# Fitting a minibinder to a tetratricopeptide repeat protein

This site on a tetratricopeptide repeat protein from Pseudomonadota poses a mixed chemical problem. A long helix exposes leucines among glutamates, while neighboring helices add aromatic rings and more acidic groups. A binder must cover the greasy surface without leaving polar groups stranded. Ours has 63 residues and meets the target with two helices.

All structures here are computed, and every change in binding is a model's prediction rather than a measurement.

Target sequence: MRFAFIFLALTSFQSFSQDFESTESDILFLKIQELEQEIAELRNELETQAYLLEKLLNELESIGEESEAELTEEIVDEDIFRFEGINDSQSIDEVYDSAINALENDDLENAKRLLDFFLINFPDAERIPLVLFWLGEISFINGDIDDSFIYFLELVSNHEDHWRAPQSHKRLGDIYLSKDDLDNAKAKYNFVLKNYPNNSVSSIVLQILENME

Starting binder: SIRATLEQNLVLFAEQRQRAQRRLAEVGGGGYAAELREYLEIISELQTAARFLIPRVDRRARR

Backbone model:
Amino acid sequence: MRFAFIFLALTSFQSFSQDFESTESDILFLKIQELEQEIAELRNELETQAYLLEKLLNELESIGEESEAELTEEIVDEDIFRFEGINDSQSIDEVYDSAINALENDDLENAKRLLDFFLINFPDAERIPLVLFWLGEISFINGDIDDSFIYFLELVSNHEDHWRAPQSHKRLGDIYLSKDDLDNAKAKYNFVLKNYPNNSVSSIVLQILENME
Amino acid sequence: SIRATLEQNLVLFAEQRQRAQRRLAEVGGGGYAAELREYLEIISELQTAARFLIPRVDRRARR
């Protein structure tokens, strides 16, 4: 949705720029069109890569089919206590970055602890939708389906315009499907197609619906 | 292979991030800056998703 807003804003700016002096206006107009084309190209590349990543995630992760993480030592506890009582925006970003580092190192337990800490202590932070998204994903892969449902539902209910909302709606459908609730799964998948027809997640959803027969 | 595709995506995302960061520095403030910052956030989150998937791909390939 924010990418659609970008296109609308750039279109309006083009109309305004036609009122400038001819030579300088021509140069500015060309630079604006180059920027719009570059953003469109980057958006298309990003959506293609997002589709590939979502397809791989869908193929590798199914409910109840998880690698049991080989958990090693718990080093995170002192990092969590170090962050307690911090309300600075730079310190908020540090908690998120620490959670992401844990996630990228396949340390799902520490990633979840840091994201839970973030959610409890910084409930008004701008990154809350991303926190909810990752808590939903971690819970999903761990088989904690009720928790996963709550996190994704919170994201789509309270952050409906966030760029992760389409994938979160799709995950809610995946959760219904995992419970063999085909009617609610189809309803969520059709909701995604209706409300996000240009998002790459809709291509994935179409394939899922075709396989459900 | 799926792992090779994920690694190629990480290289591509790093290149896209550098281009967007340079563009953000050229634009400075304003509405285009906000849109470029959101684009950078998306790239960073997709890099995280790819890195999240690599160890899972590796474990599944061993089975």
């Amino acid at each position: 949705m924010r990418f659609a807003f970008i296109f609308l804003a750039l279109t309006s700016f083009q109309s305004f720029s036609q009122d400038f002096e001819s030579t300088e206006s021509d140069i500015l107009f060309l630079k604006i069109q180059e920027l719009e084309q570059e953003i469109a190209e980057l958006r298309n590349e990003l959506e293609t890569q997002a589709y590939l990543l979502e397809k791989l995630l869908n193929e590798l992760e199914s409910i109840g089919e998880e690698s049991e993480a080989e958990l090693t030592e718990e080093i995170v506890d002192e990092d969590i206590f170090r962050f307690e009582g911090i309300n600075d925006s730079q310190s908020i970003d540090e908690v998120y970055d620490s959670a992401i580092n844990a996630l990228e190192n396949d340390d799902l337990e520490n990633a979840k602890r840091l994201l839970d800490f973030f959610l409890i202590n910084f409930p008004d932070a701008e990154r809350i939708p991303l926190v909810l998204f990752w808590l939903g994903e971690i819970s999903f892969i761990n088989g904690d389906i009720d928790d996963s449902f709550i996190y994704f539902l919170e994201l789509v209910s309270n952050h409906e315009d966030h760029w992760r909302a389409p994938q979160s709606h799709k995950r809610l459908g995946d959760i219904y499907l995992s419970k063999d609730d085909l009617d609610n799964a189809k309803a969520k998948y059709n909701f995604v197609l209706k409300n996000y027809p240009n998002n790459s997640v809709s291509s994935i959803v179409l394939q899922i619906l075709e396989n459900m027969e | 292979s799926i792992r090779a595709t994920l690694e190629q995506n990480l290289v591509l995302f790093a290149e896209q991030r550098q281009r967007a960061q340079r563009r953000l520095a050229e634009v400075g403030g304003g509405g285009y800056a906000a849109e470029l910052r959101e684009y950078l956030e998306i790239i960073s989150e997709l890099q995280t998703a790819a890195r999240f998937l690599i160890p899972r791909v590796d474990r599944r390939a061993r089975r």

Each step alters the reference, meaning the best design so far.

## 1. Leu46→Gln

Leu46, in the binder's second helix, rests against the target's Leu46, Ala50 and Leu53. Should glutamine here be considered a gain-of-binding substitution?

Yes, it is predicted to gain binding, and this becomes the reference. Glutamine keeps contact with target Leu53 as the pose shifts and binder Tyr32 gains a hydrogen bond to target Glu38. The benefit may come from that repositioning.

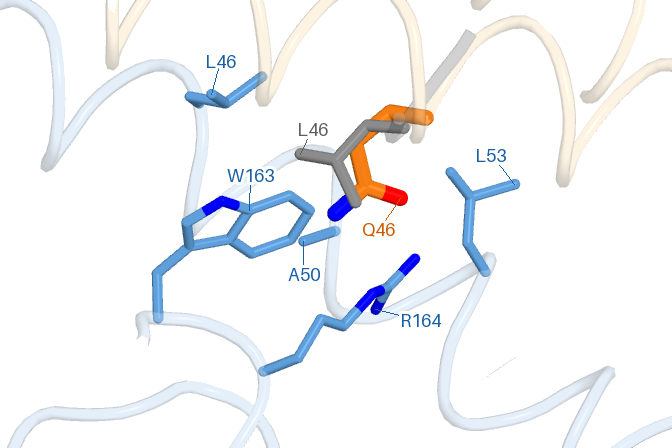
Leu46→Gln beside target Leu46, Ala50, Leu53 and Arg164, with the old side chain gray, the new one orange and target residues blue. Only one of the repeated predictions is pictured each time, with dashes for its possible hydrogen bonds; a bond that most other predictions lack is treated as absent in the text.

## 2. Glu41→Leu/Ile42→Ala/Leu53→Glu

Binder Glu41 hydrogen-bonds to target Trp163, Ile42 touches target Leu46 and Trp163, and Leu53 lies along target Leu53, Leu56, Leu57 and Leu60. How does replacing all three rate?

Very harmful, the model predicts. The hydrogen bond disappears, alanine hardly reaches its neighbors, glutamate retains only target Leu57, and the pose moves. A charge among leucines is plausibly costly, but no substitution can be blamed alone.

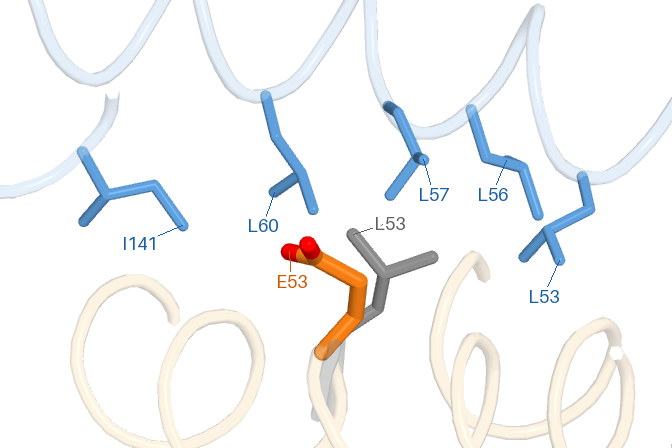
Leu53→Glu with target Leu53, Leu56, Leu57 and Leu60.

## 3. Thr48→Ala

Binder Thr48 sits against target Ile100, Glu104 and Trp134, hydrogen-bonding to the glutamate. How does alanine change affinity?

It probably lowers it, by the prediction. Alanine only grazes target Ile100 and Glu104 and cannot make the hydrogen bond. Threonine seems to suit this mixed patch because it offers both a methyl and a hydroxyl.

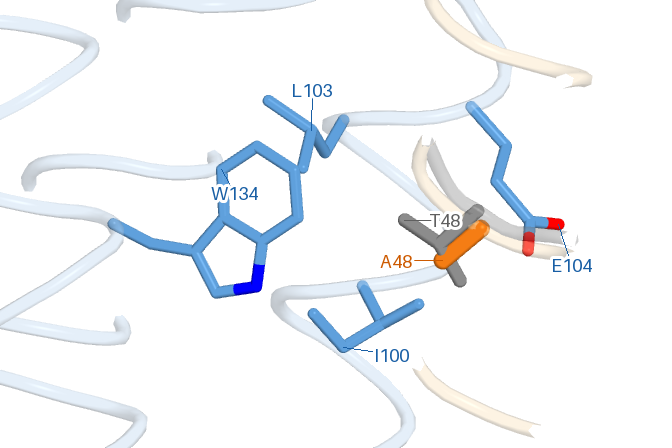
Thr48→Ala with target Ile100, Leu103, Glu104 and Trp134.

## 4. Arg19→Tyr

Arg19, in the binder's first helix, forms a salt bridge with target Glu45. Would tyrosine be expected to raise or lower binding?

Neither; predicted binding is about the same, so the reference stays. Tyrosine hydrogen-bonds to target Glu38 and leans on Leu42, which may compensate for the lost charge pair.

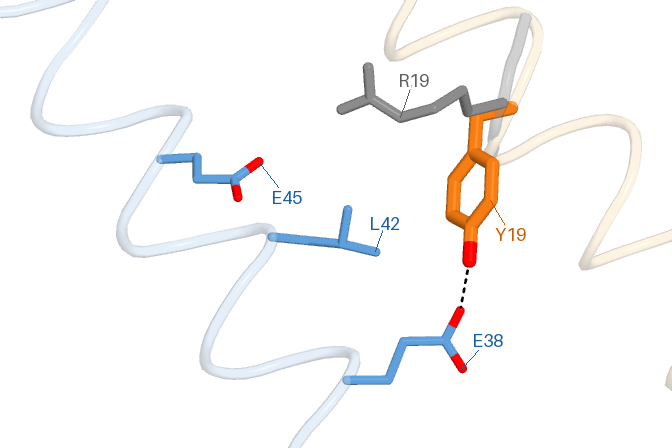
Arg19→Tyr with target Glu38, Leu42 and Glu45.

## 5. Leu6→Asn/Glu45→Asp/Leu53→Gln

Binder Leu6 touches target Leu56, and binder Leu53 covers the target's leucine stripe. Binder Glu45 hydrogen-bonds to target Tyr96 and Trp134. Should this combination count as a gain of binding?

No, it is predicted to lose a great deal, and the model cannot place the binder reliably. Amides suit greasy surfaces poorly, and aspartate may be too short for glutamate's partners, though these effects cannot be separated.

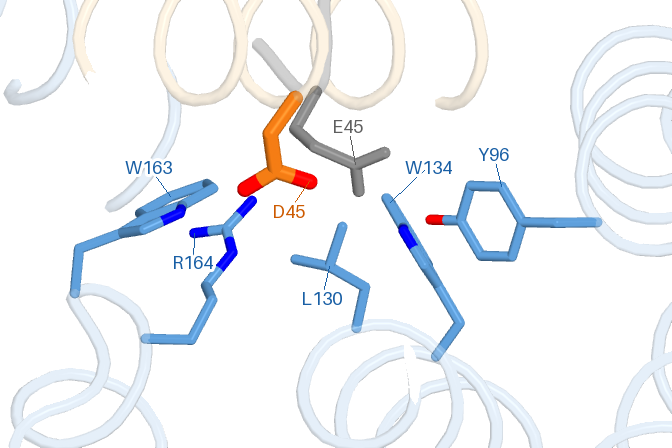
Glu45→Asp, laid onto the earlier design's pose, with target Tyr96, Leu130, Trp134 and Trp163.

## 6. Ala49→Val/Pro55→Ala/Arg60→Met

In the binder's second helix, Ala49 just brushes target Leu53 and Trp134, Pro55 touches target Asp106, and Arg60 skims target Leu60 and Glu61. How do these substitutions rate?

Beneficial, in the prediction, and all three enter the reference. Valine fills in against target Leu53 and Trp134, alanine meets Asn105 and Asp106, and methionine reaches Ile63. Fuller hydrophobic contact and removing a proline from a helix could each help, but the credit is collective.

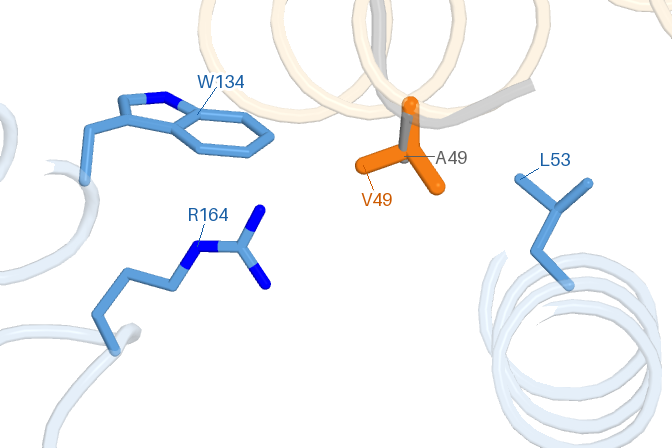
Ala49→Val with target Leu53, Trp134 and Arg164.

## 7. Asn9→Gln

Binder Asn9 now makes only glancing contact with target Gln49 and Leu52. What does the longer amide do to affinity?

It probably leaves it unchanged in the model, and is not kept. Glutamine hydrogen-bonds to target Gln49 and touches Leu52, but such a bond may be worth little more than the bonds to water it replaces.

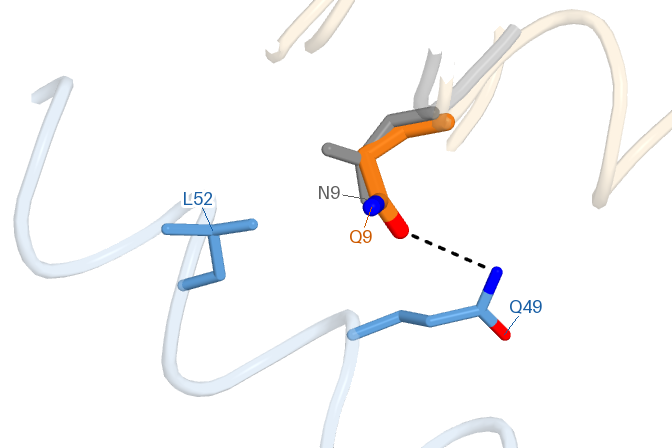
Asn9→Gln with target Gln49 and Leu52.

## 8. Ala55→Tyr

Binder Ala55 faces target Asn105 and Asp106, where a helix gives way to a loop. Would tyrosine be expected to raise or lower binding?

Lower it, most likely, according to the model. Tyrosine touches the same residues, so the contacts do not explain the drop. A large ring may simply fit this polar turn poorly.

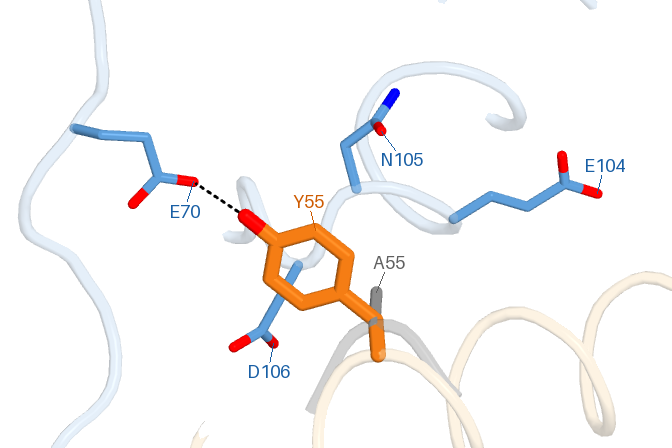
Ala55→Tyr with target Glu104, Asn105 and Asp106.

## 9. Tyr32→Met

Tyr32, early in the binder's second helix, touches target Leu35 and hydrogen-bonds to Glu38. Is methionine a gain-of-binding substitution?

No, predicted binding is neutral, and tyrosine stays. Methionine spreads over target Ile32, Leu35, Glu36 and Ile39, but the hydrogen bond and some hydrophobic contacts elsewhere are lost. The trade appears even.

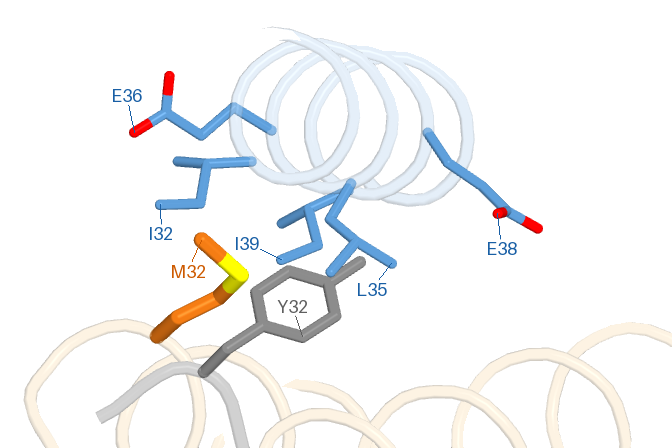
Tyr32→Met with target Ile32, Leu35, Glu36, Glu38 and Ile39.

## 10. Ile42→Tyr

Binder Ile42 nestles against target Leu46 and Trp163. How does tyrosine rate here?

Harmful, the prediction suggests. The ring keeps both neighbors, but binder Gln16 loses its hydrogen bond to target Gln49. The extra bulk may disturb how the binder's helices seat.

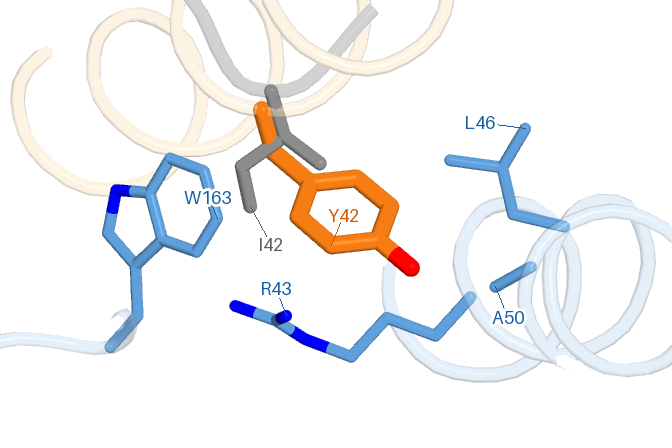
Ile42→Tyr with target Arg43, Leu46, Ala50 and Trp163.

## 11. Arg51→Tyr/Phe52→Val/Ala55→Ser

Binder Arg51 pairs with target Glu104, and Ala55 adjoins target Asn105 and Asp106. Binder Phe52 sits among target Leu57, Leu103, Asp106, Leu108 and Ile141. How does this set change affinity?

It sharply lowers predicted affinity. The salt bridge goes and valine reaches only target Leu103, although serine hydrogen-bonds to the backbone of target Glu104. The underfilled pocket is a likely contributor, but this step does not isolate it.

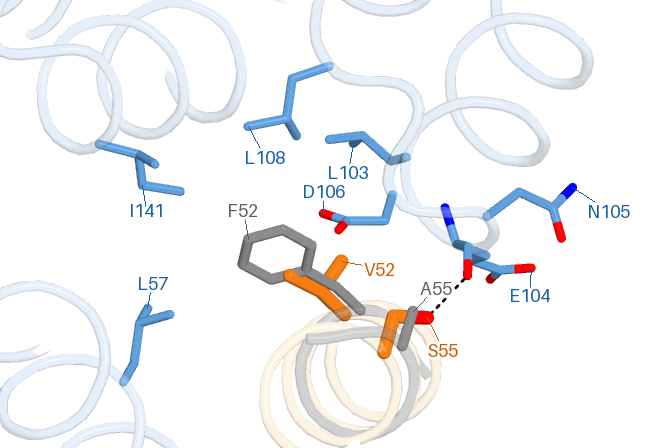
Phe52→Val/Ala55→Ser with target Leu57, Leu103, Glu104, Asp106, Leu108 and Ile141.

## 12. Gln16→Lys

Gln16, in the binder's first helix, hydrogen-bonds to target Glu45 and Gln49. Would lysine be expected to raise or lower binding?

Lower it, the model indicates. Lysine only skims target Glu41, Leu42 and Glu45, the pose shifts, and binder Arg19 trades target Glu45 for Glu38. Even beside acidic residues, a positive charge seems a poor replacement for an amide that can both donate and accept hydrogen bonds.

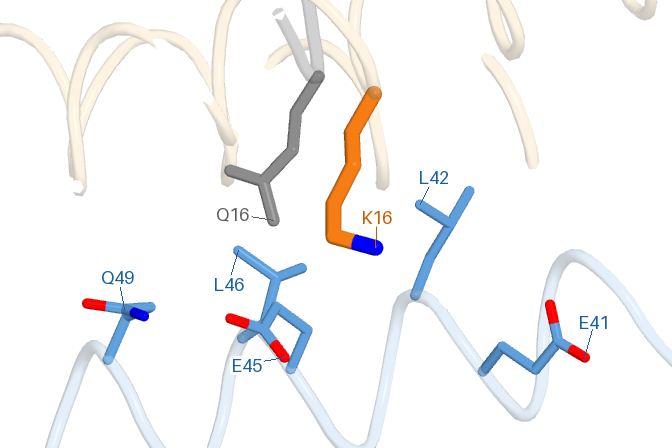
Gln16→Lys with target Glu41, Leu42, Glu45 and Gln49.

## 13. Val49→Phe

Binder Val49 contacts target Leu53 and Trp134. Should phenylalanine be considered a gain of binding?

No, the computed effect is neutral, and valine remains. The ring keeps target Trp134 and reaches Leu57, while binder Phe52 and Arg56 lose close contact with target Asp106. There seems to be room for a larger hydrophobic group, but no net reward.

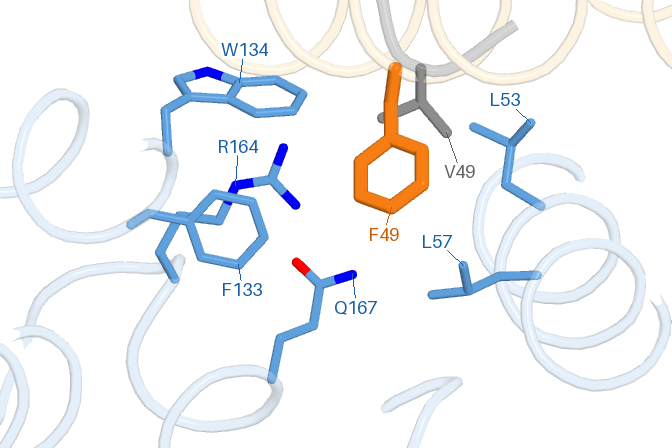
Val49→Phe with target Leu53, Leu57 and Trp134.

## 14. Gln46→Asn

Binder Gln46 lies against target Ala50 and Leu53. How does the shorter amide rate?

Neutral, as far as the model can tell, so glutamine stays. Asparagine gives up target Ala50 but keeps Leu53. Since either amide serves, and glutamine outranks leucine, polarity may matter more here than reach.

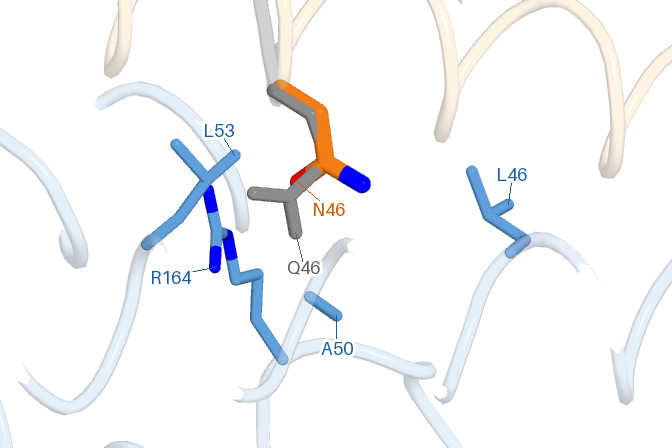
Gln46→Asn with target Leu46, Ala50, Leu53 and Arg164.

## 15. Leu36→Ile

Binder Leu36 is in faint contact with target Ile39 and Leu42. How does its isomer change affinity?

Predicted affinity hardly moves, and the reference stands. Isoleucine sits more firmly on target Ile39, but binder Tyr32 loses its hydrogen bond to target Glu38, perhaps canceling the benefit.

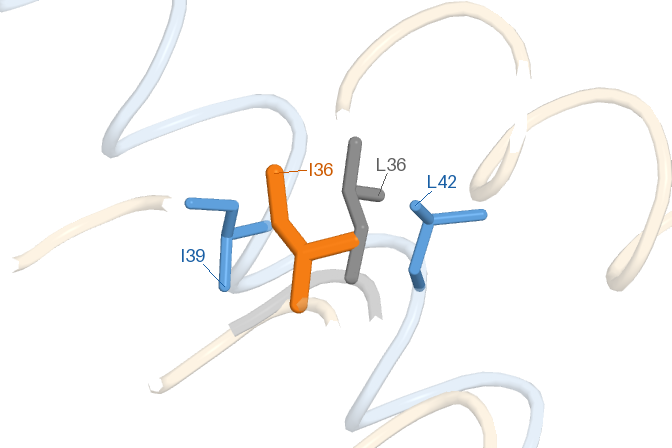
Leu36→Ile with target Ile39 and Leu42.

## 16. Phe52→Ser

Binder Phe52 occupies the pocket lined by target Leu57, Leu103, Leu108 and Ile141, with Asp106 alongside. Would serine be expected to raise or lower binding?

Lower it greatly, in the prediction, and no dependable bound arrangement emerges. With nothing else changed, this points to the ring as an anchor that a small polar group cannot replace. It also fits the result with valine in step 11.

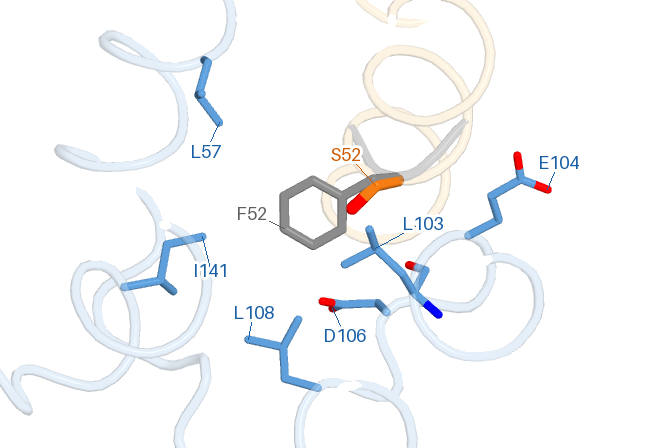
Phe52→Ser, laid onto the earlier design's pose, with target Leu57, Leu103, Asp106, Leu108 and Ile141.

## 17. Tyr39→Leu

Binder Tyr39 lies over target Leu42 and Leu46. Should leucine be considered a gain-of-binding substitution?

Yes, it is predicted to gain binding, and it joins the reference. Leucine settles against target Ile39, Leu42 and Arg43, while binder Asn9 gains a hydrogen bond to target Gln49 and binder Arg19 a salt bridge to target Glu38. A compact aliphatic group may nest better along this helix, although those same polar contacts bring no net gain in step 9.

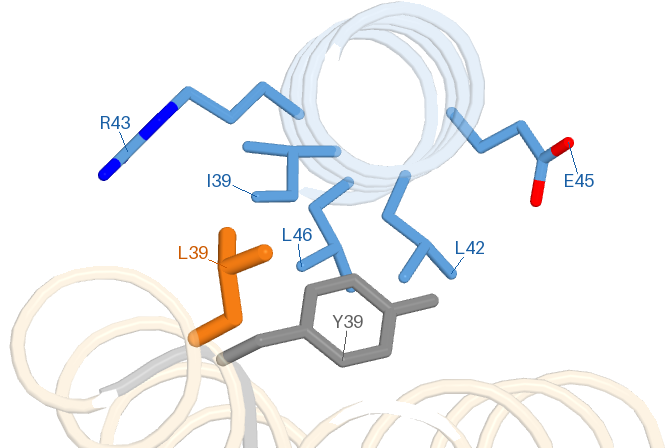
Tyr39→Leu with target Ile39, Leu42, Arg43 and Leu46.

## What this target wants

The best design carries Tyr39→Leu/Leu46→Gln/Ala49→Val/Pro55→Ala/Arg60→Met. It is predicted to bind far better than the start, with a confidently modelled interface.

Final binder: SIRATLEQNLVLFAEQRQRAQRRLAEVGGGGYAAELRELLEIISEQQTVARFLIARVDRMARR

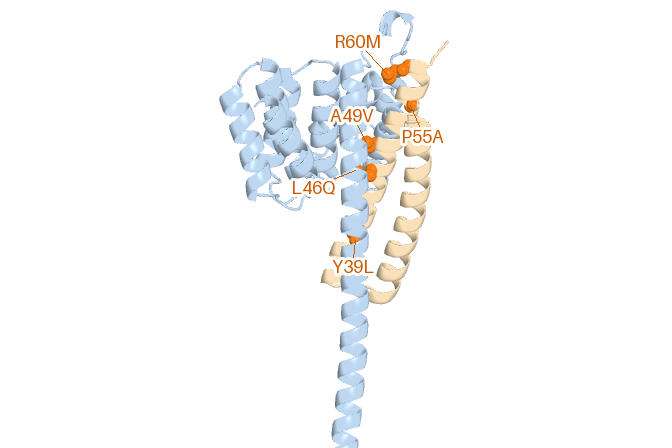
The final complex, with the target pale blue, the binder pale orange and side chains that differ from the start as orange spheres.

The predictions favor a binder whose second helix carries much of the interface. The clearest preference is a large hydrophobic group at binder position 52, where phenylalanine fills the pocket around target Leu103, Leu108 and Ile141. Aliphatic residues at binder positions 39 and 42 suit the long target helix. Binder Val49, Leu53 and Met60 extend that cover, though the evidence for them comes mainly from combined substitutions.

The favored polar groups are closely matched to their surroundings: binder Thr48 to target Glu104, binder Gln16 to target Glu45 and Gln49, and an amide at binder position 46, where glutamine finally hydrogen-bonds to target Arg164. Binder Glu41, Glu45 and Arg51 also have polar partners and look worth keeping, though none is tested alone. Binder positions 9, 19, 32 and 36 tolerate the alternatives tried.

The predictions argue against shrinking binder Phe52 or Thr48, putting tyrosine at 42 or 55, placing lysine at 16 and, more tentatively, making 53 polar. Extra contacts alone are no assurance of better predicted binding.